A phenylalanine at the end of a β-strand, just before a short loop bearing a tyrosine and a histidine, marks the site addressed here on the UPF0235 protein BJL95_14250 from Methylomonas. The binder is an antibody Fv. All structures of the complex are computed, and every outcome is read from these models rather than measured.

Target sequence: MSFCAWDGDVLVLNVLGTPSAKRDVIGKPKGAQLKISVTATPEDGKATDHMVRFLAREFGVTIKDIQVVFGQYHINKQLRIRMPKRLPPVVEAELAASASR

Starting design: VH: EVQLVESGPALVKPTQTLTLTCSFSGFSLSTSDLGASWIRQPPGKALEWLALILYRNGKDYITYSSSLKTRLTISKDTSKSQVVLTMTNMDPVDTATYYCARNAELRGSGTLSMDLWGRGTLVTVSS VL: QPVLTQPPSASGTPGQRVTISCSGSSSSIGSFGISWYQQVPGTAPKLLIYGNSKRPSGVPDRFSGSKSATSASLAISGLQSEDEADYYCAAFITGVNLRTVFGGGTKLTVL

Co-folded model of the target and the binder:
Amino acid sequence: MSFCAWDGDVLVLNVLGTPSAKRDVIGKPKGAQLKISVTATPEDGKATDHMVRFLAREFGVTIKDIQVVFGQYHINKQLRIRMPKRLPPVVEAELAASASR
Amino acid sequence: EVQLVESGPALVKPTQTLTLTCSFSGFSLSTSDLGASWIRQPPGKALEWLALILYRNGKDYITYSSSLKTRLTISKDTSKSQVVLTMTNMDPVDTATYYCARNAELRGSGTLSMDLWGRGTLVTVSS
Amino acid sequence: QPVLTQPPSASGTPGQRVTISCSGSSSSIGSFGISWYQQVPGTAPKLLIYGNSKRPSGVPDRFSGSKSATSASLAISGLQSEDEADYYCAAFITGVNLRTVFGGGTKLTVL
Repeated sequence: MSFCAWDGDVLVLNVLGTPSAKRDVIGKPKGAQLKISVTATPEDGKATDHMVRFLAREFGVTIKDIQVVFGQYHINKQLRIRMPKRLPPVVEAELAASASR
Repeated sequence: EVQLVESGPALVKPTQTLTLTCSFSGFSLSTSDLGASWIRQPPGKALEWLALILYRNGKDYITYSSSLKTRLTISKDTSKSQVVLTMTNMDPVDTATYYCARNAELRGSGTLSMDLWGRGTLVTVSS
Repeated sequence: QPVLTQPPSASGTPGQRVTISCSGSSSSIGSFGISWYQQVPGTAPKLLIYGNSKRPSGVPDRFSGSKSATSASLAISGLQSEDEADYYCAAFITGVNLRTVFGGGTKLTVL
């Protein structure tokens, strides 16, 4: 099962978050999830809000284009990213692999 | 009081379309980040999940069991506090108790669980 | 679609500890949230465990859940006659479409 797929023009992304990291990083896949680290602490959903801002920059969208479907207060999350203008290399590779299957 | 109550026909003939209504109270599917599922259970057999309608960030997300998706439609009527399931082309093997249940992400668990269930309604498919 | 396998039956005597297993395919269950449901005969299912190991309000602490990469387990300590019921594990699947898959259920008999 892939960590991401298209639903129309929306990228659906399953995330395993790591709060309180040294850097904001789009990491490697782990099972059906993409590991993403952020520097923010996990308190009151701050890590998730920070992750949304980080990913908005990485995917070339605004924060309004990213919806948290679940996991605002947990490391397991699903995000929906509307019409991303850029794709991180790990995401691009996964989508290409899924298309040839 | 928070509850869900299923209603619909007790008897359906083969090939007919089943329509079930889940009437709920004590929560909202248009201002709360909650969802509703339909589940069925043939007599003496296991639970089978059928469909989800989930409200998040002002939008509904709808999902169906992959094996039954061509026969199922789930919708909601927030003005009546109802969720409706329609299942086409009924067959005797579809005889089951049909439940509706509320989905919630309890305590930031990172998952959705069915934390509240209706009592169920038995639907028999027979000529 | 993932398949969750449970033993069809389990048994124990009052006061003992019983475990009920829930096995997925080799890599599928580790990424998913696992819930457990209790169904007393003639009644609707009731949520017993969510988020792999958490108990909702009103569920006694003698019920506990755990999960590994390929399986989940429900443990019932201090077994009581009212624990005689069917137990279902369920996985919350996070593909493009969010869905739930139930195990086949385990009938627990208290001897």

Heavy- and light-chain residues carry the prefixes H: and L:, target residues carry none, and numbering is sequential along each chain. Each mutant is compared with its parent, the best design up to that point. Initially, CDR-H2 lies against Gln67, Val69 and Arg80, CDR-H3 meets Phe70 and Gly71, and CDR-L3 stretches from Phe70 to Ala5 and Asp7.

The binder with H:glycine 108 to serine, in CDR-H3, is predicted to underperform the parent. Glycine only grazes His74, and serine grazes both Tyr73 and His74. Such faint contacts do not explain the loss, and glycine stays.

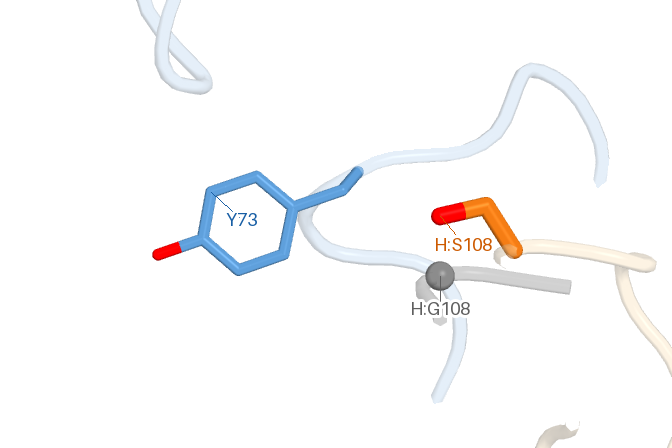
H:glycine 108 to serine near Tyr73, with the old side chain in gray, the new one in orange and target residues in blue. Dashes in these pictures mark polar contacts in a single prediction; the text counts only contacts that most of the models share.

For L:phenylalanine 92 to leucine, in CDR-L3, the prediction is essentially unchanged binding. Both side chains rest on Phe70, suggesting that this contact needs no aromatic ring. CDR-L1 gains contacts with Met1, Gln33 and Asn76, while L:Thr94 loses Asn14 and Phe70. The parent is retained.

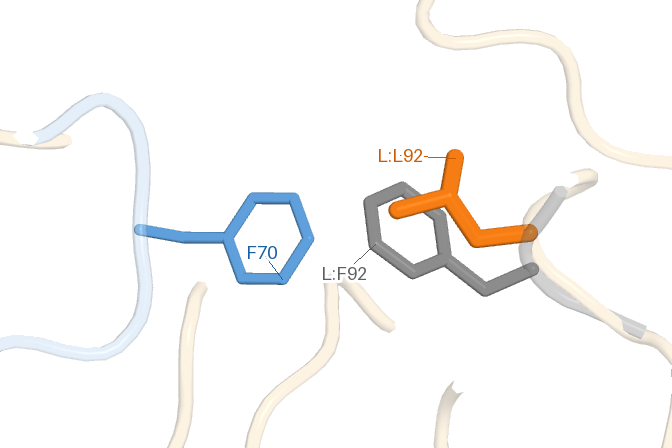
L:phenylalanine 92 to leucine beside Phe70.

Combining H:glycine 108 to lysine with L:leucine 98 to isoleucine has no expected net effect on affinity. The lysine reaches Tyr73, and the CDR-L3 isoleucine lies against Gln78 where leucine lay against Phe70. Hydrogen bonds from H:Tyr61 to Gln67 and from H:Glu105 to Gly71 disappear, while H:Leu112 gains Phe70. The individual effects cannot be separated, and neither substitution is kept.

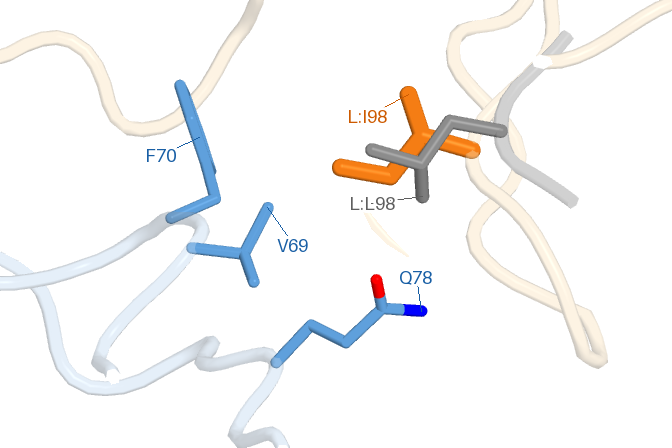
L:leucine 98 to isoleucine with Val69, Phe70 and Gln78.

The L:valine 96 to asparagine mutant is modelled to associate far less readily than the parent. This CDR-L3 valine packs against Ala5 and Asp7, whereas the mutant yields no reliable pose. A polar amide is probably a poor replacement for a compact nonpolar group on this strand surface. Valine remains.

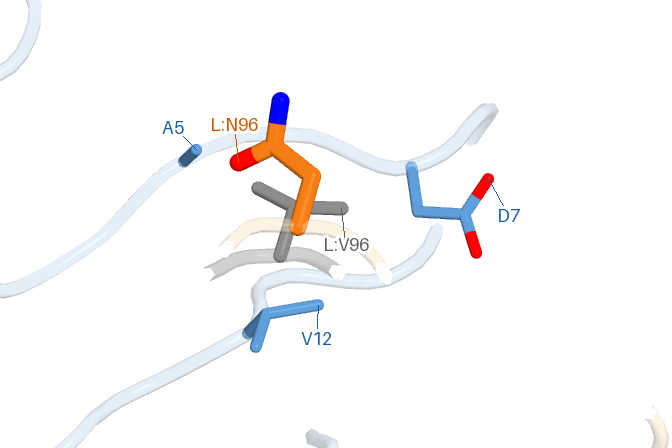
L:valine 96 to asparagine with Ala5, Asp7 and Val12.

The binder with H:asparagine 57 to histidine, in CDR-H2, is predicted to match the parent. The imidazole preserves the contact with Gln67 and extends to Val68, but the added contact apparently contributes little, and it is not adopted.

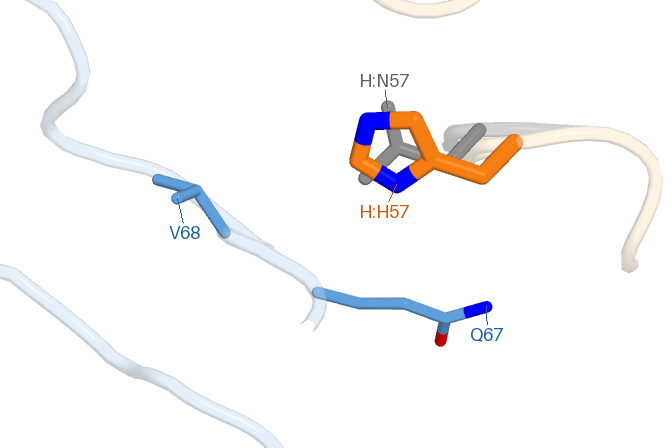
H:asparagine 57 to histidine beside Gln67 and Val68.

For H:serine 109 to threonine, in CDR-H3, the prediction is greatly reduced binding. Serine makes only marginal contact with His74, and the mutant cannot be placed on the target with confidence. The contacts give no explanation, although a β-branched residue might disturb the loop's conformation. Serine is retained.

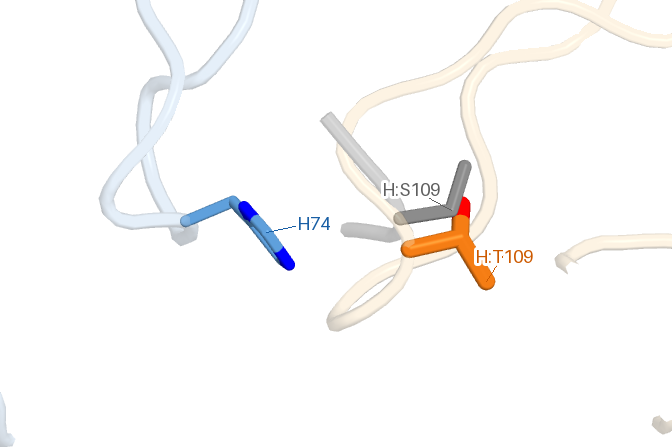
H:serine 109 to threonine near His74.

The expected effect of H:glutamate 105 to leucine on affinity is strongly detrimental. This CDR-H3 glutamate lies against Phe70 and hydrogen-bonds to the Gly71 backbone, and with leucine no dependable pose emerges. A purely nonpolar side chain may be ill suited to the polar edge of this target loop. The parent stands.

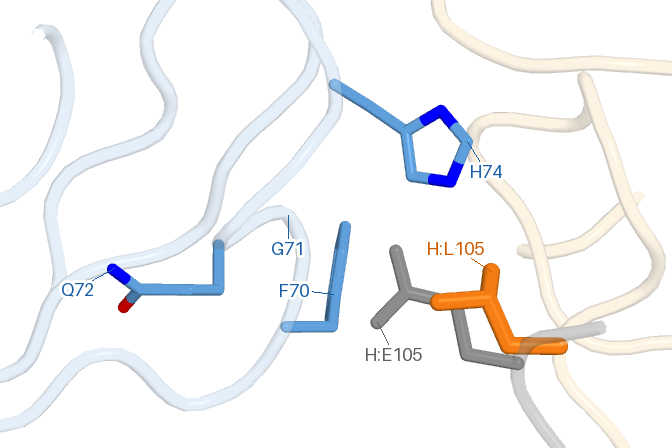
H:glutamate 105 to leucine with Phe70, Gly71, Gln72 and His74.

The L:phenylalanine 32 to leucine mutant is modelled to associate more readily than the parent. The CDR-L1 phenylalanine contacts Met1, whereas leucine settles against Phe70 and Asn76, where the smaller, more flexible side chain plausibly fits well. H:Arg56 also gains a backbone hydrogen bond to Gln67. These changes come with the loss of the H:Tyr61 bond to Gln67 and the L:Val96 contact with Ala5, and H:Lys59 moves close to the similarly charged Arg82. This mutant becomes the parent.

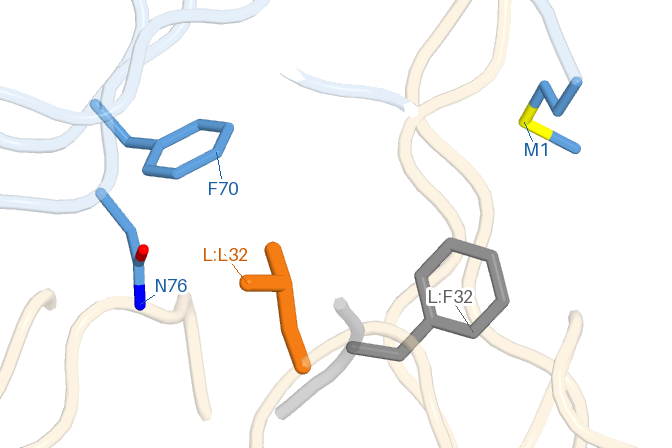
L:phenylalanine 32 to leucine with Met1, Phe70 and Asn76.

The binder with H:arginine 56 to glutamine, in CDR-H2, is predicted to outbind the parent by a wide margin. Arginine lies along Gln67, Val68 and Val69, hydrogen-bonding to Gln67 and the Val69 backbone. Glutamine gives up both bonds and packs against Val68, Val69 and Gln72. Around it, H:Asn57 leaves Gln67 to hydrogen-bond with Gln72, the H:Gly110 backbone bonds to Asn76, and H:Leu112 meets Phe70. H:Lys59 moves away from Arg82, and H:Glu105 releases Gly71. The shorter, neutral side chain seems to let the heavy chain seat better beside a surface bearing Arg80 and Arg82. Glutamine is carried forward.

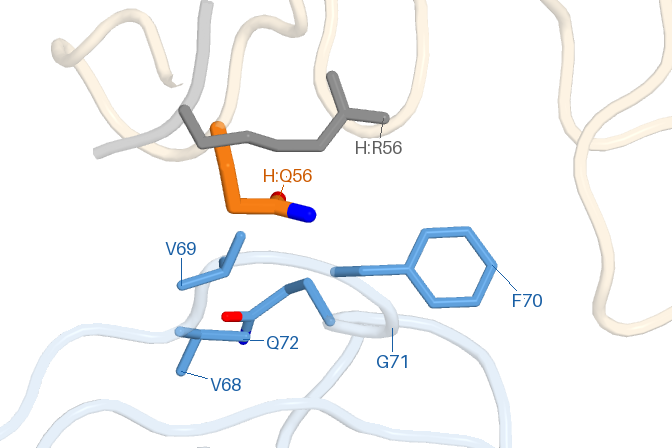
H:arginine 56 to glutamine along Val68 to Gln72, with the old binder superimposed on the new pose.

For L:leucine 98 to methionine, the prediction is no appreciable change in binding. Both residues contact Phe70 and Gln78, consistent with a position that accepts more than one medium-sized hydrophobic side chain. Leucine stays.

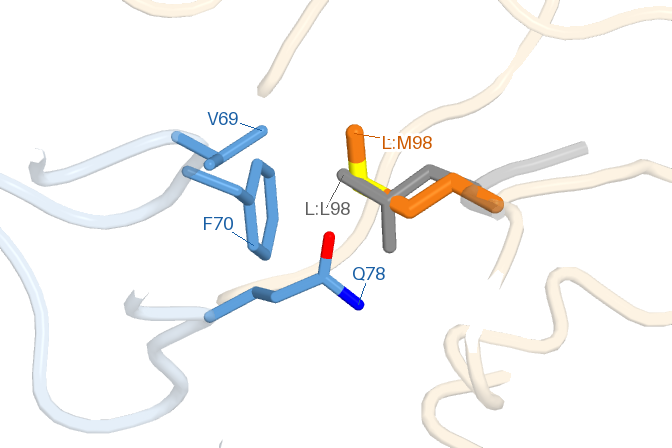
L:leucine 98 to methionine with Val69, Phe70 and Gln78.

Pairing H:tyrosine 61 to serine with L:leucine 32 to phenylalanine has a detrimental expected effect on affinity. In CDR-H2, serine hydrogen-bonds to Gln67 but cannot reproduce the ring's packing against Val69 and Arg80. The restored phenylalanine contacts Phe70 and Asn76 just as leucine does, so these partners alone do not account for leucine's earlier advantage. Either substitution could cause the decline, and both are dropped.

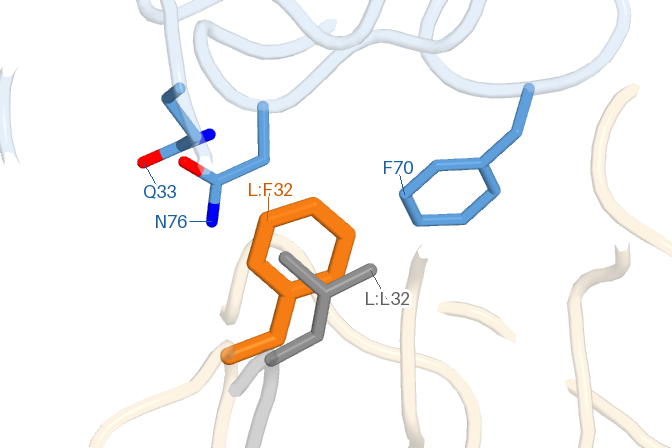
L:leucine 32 to phenylalanine with Gln33, Phe70 and Asn76.

The L:threonine 94 to glutamine mutant is modelled to associate about as readily as the parent. This CDR-L3 threonine packs against Asn14 and hydrogen-bonds to it. The longer glutamine keeps the packing but bonds instead to Gln33 and the Lys77 backbone. The exchange appears even, and the parent is unchanged.

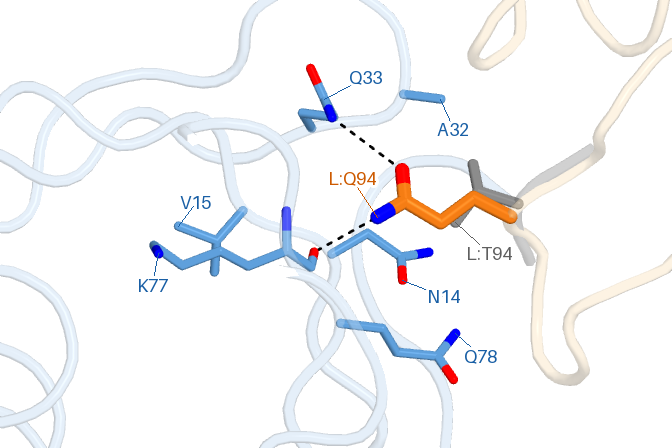
L:threonine 94 to glutamine with Asn14, Gln33, Lys77 and neighboring residues.

The binder with both L:threonine 94 to glutamine and L:asparagine 97 to arginine is predicted to outbind the parent. Glutamine makes the same contacts as before. Asparagine has no stable partner on the target, whereas arginine extends from CDR-L3 to form a salt bridge with Asp7, despite passing near the positive Arg80. H:Tyr61 also gains packing against Gln67. Because glutamine alone is neutral, the gain probably comes from the arginine, by itself or in concert with glutamine. Both enter the new parent.

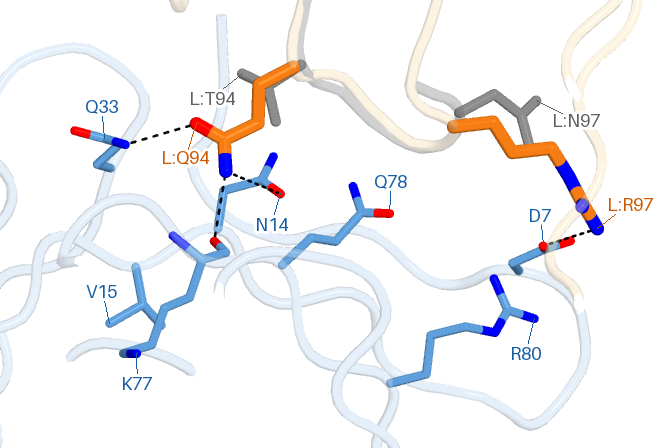
L:threonine 94 to glutamine and L:asparagine 97 to arginine with Asp7, Asn14, Gln33, Lys77 and Arg80.

For H:tyrosine 61 to leucine together with H:glutamate 105 to leucine, the prediction is greatly reduced binding. H:Leu61 retains Val69 but loses Gln67 and Arg80, while H:Leu105 contacts His74 as glutamate now does. Despite some new contacts elsewhere, H:Asp33 leaves Phe70, and backbone bonds from H:Gly110 to Asn76 and from L:Gly95 to Asn14 break. The blame cannot be apportioned, but H:Leu105 is also poor alone. Since this parent already lacks the glutamate's bond to Gly71, any cost here would lie elsewhere, perhaps in polarity or loop shape. Neither substitution is kept.

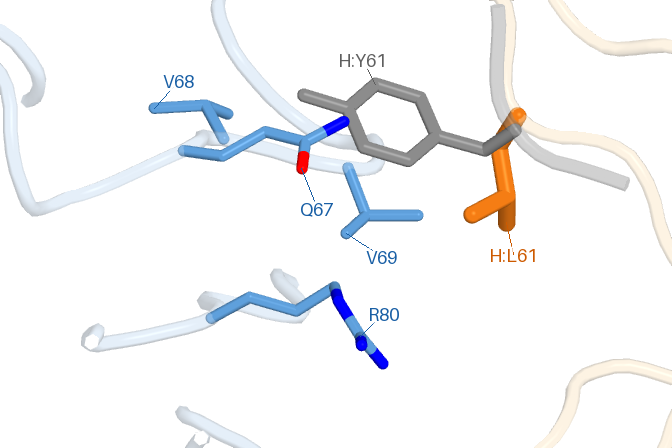
H:tyrosine 61 to leucine with Gln67, Val68, Val69 and Arg80.

No effect on affinity is expected from L:serine 28 to asparagine, in CDR-L1. Neither residue engages the target consistently. A backbone hydrogen bond appears between L:Gln94 and Gln78 without evident benefit, and serine remains.

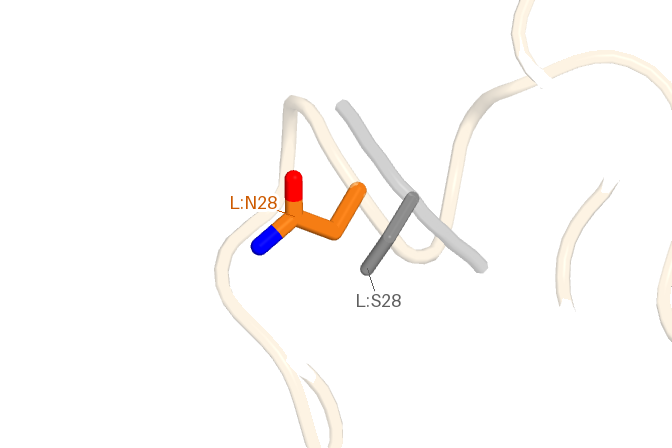
L:serine 28 to asparagine, with no target residue close enough to be drawn.

The H:threonine 111 to serine mutant is modelled to associate about as readily as the parent. Either CDR-H3 residue merely brushes Phe70, so the methyl group seems dispensable. The same L:Gln94 bond to Gln78 appears, and the parent is again retained.

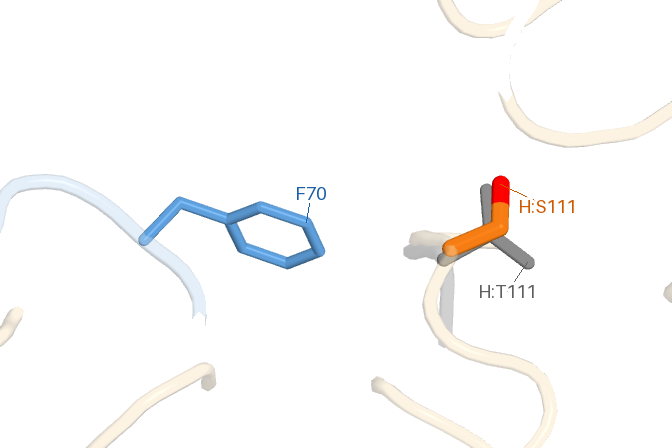
H:threonine 111 to serine near Phe70.

The best design overall carries L:phenylalanine 32 to leucine, H:arginine 56 to glutamine, L:threonine 94 to glutamine and L:asparagine 97 to arginine. Its interface is modelled with confidence, and it is predicted to bind far better than the starting design.

Final design: VH: EVQLVESGPALVKPTQTLTLTCSFSGFSLSTSDLGASWIRQPPGKALEWLALILYQNGKDYITYSSSLKTRLTISKDTSKSQVVLTMTNMDPVDTATYYCARNAELRGSGTLSMDLWGRGTLVTVSS VL: QPVLTQPPSASGTPGQRVTISCSGSSSSIGSLGISWYQQVPGTAPKLLIYGNSKRPSGVPDRFSGSKSATSASLAISGLQSEDEADYYCAAFIQGVRLRTVFGGGTKLTVL

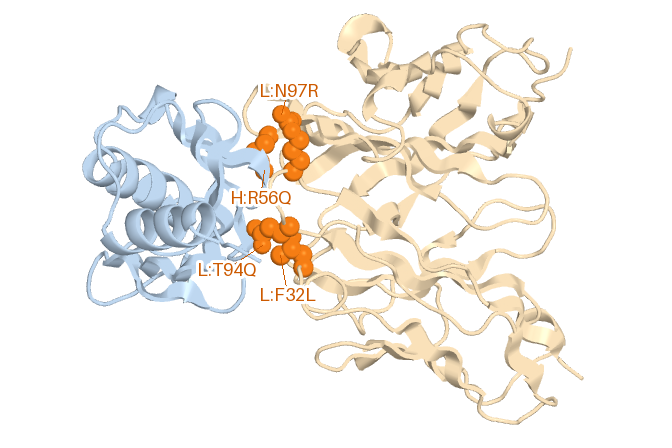
The whole final complex, with the target in pale blue, the binder in pale orange and side chains that differ from the start as orange spheres.

The predictions favor a binder that surrounds Phe70 with hydrophobic side chains, here H:Leu54, H:Leu112, L:Leu32, L:Phe92 and L:Leu98. Leucine is preferred to phenylalanine at L:32, while L:92 and L:98 tolerate similar nonpolar replacements. Along Gln67 to Val69, the models favor neutral glutamine over arginine at H:56, and tyrosine at H:61 reaching across to Arg80, although that tyrosine is only ever replaced alongside another substitution. At Asp7, they favor the compact L:Val96 next to a long, positive L:Arg97.

Polar groups complete the predicted interface: H:Asp33 bonds to Gly71, H:Asn57 to Gln72, L:Gln94 to Gln33 and Lys77, and the backbones of H:Gly110 and L:Gly95 to His74 and Asn76 and to Asn14 and Gln78, respectively. Extra hydrogen bonds do not by themselves assure a predicted gain. The models argue against asparagine at L:96, leucine at H:105, serine at H:108 and threonine at H:109, the last two showing that CDR-H3 can be sensitive even where it scarcely contacts the target.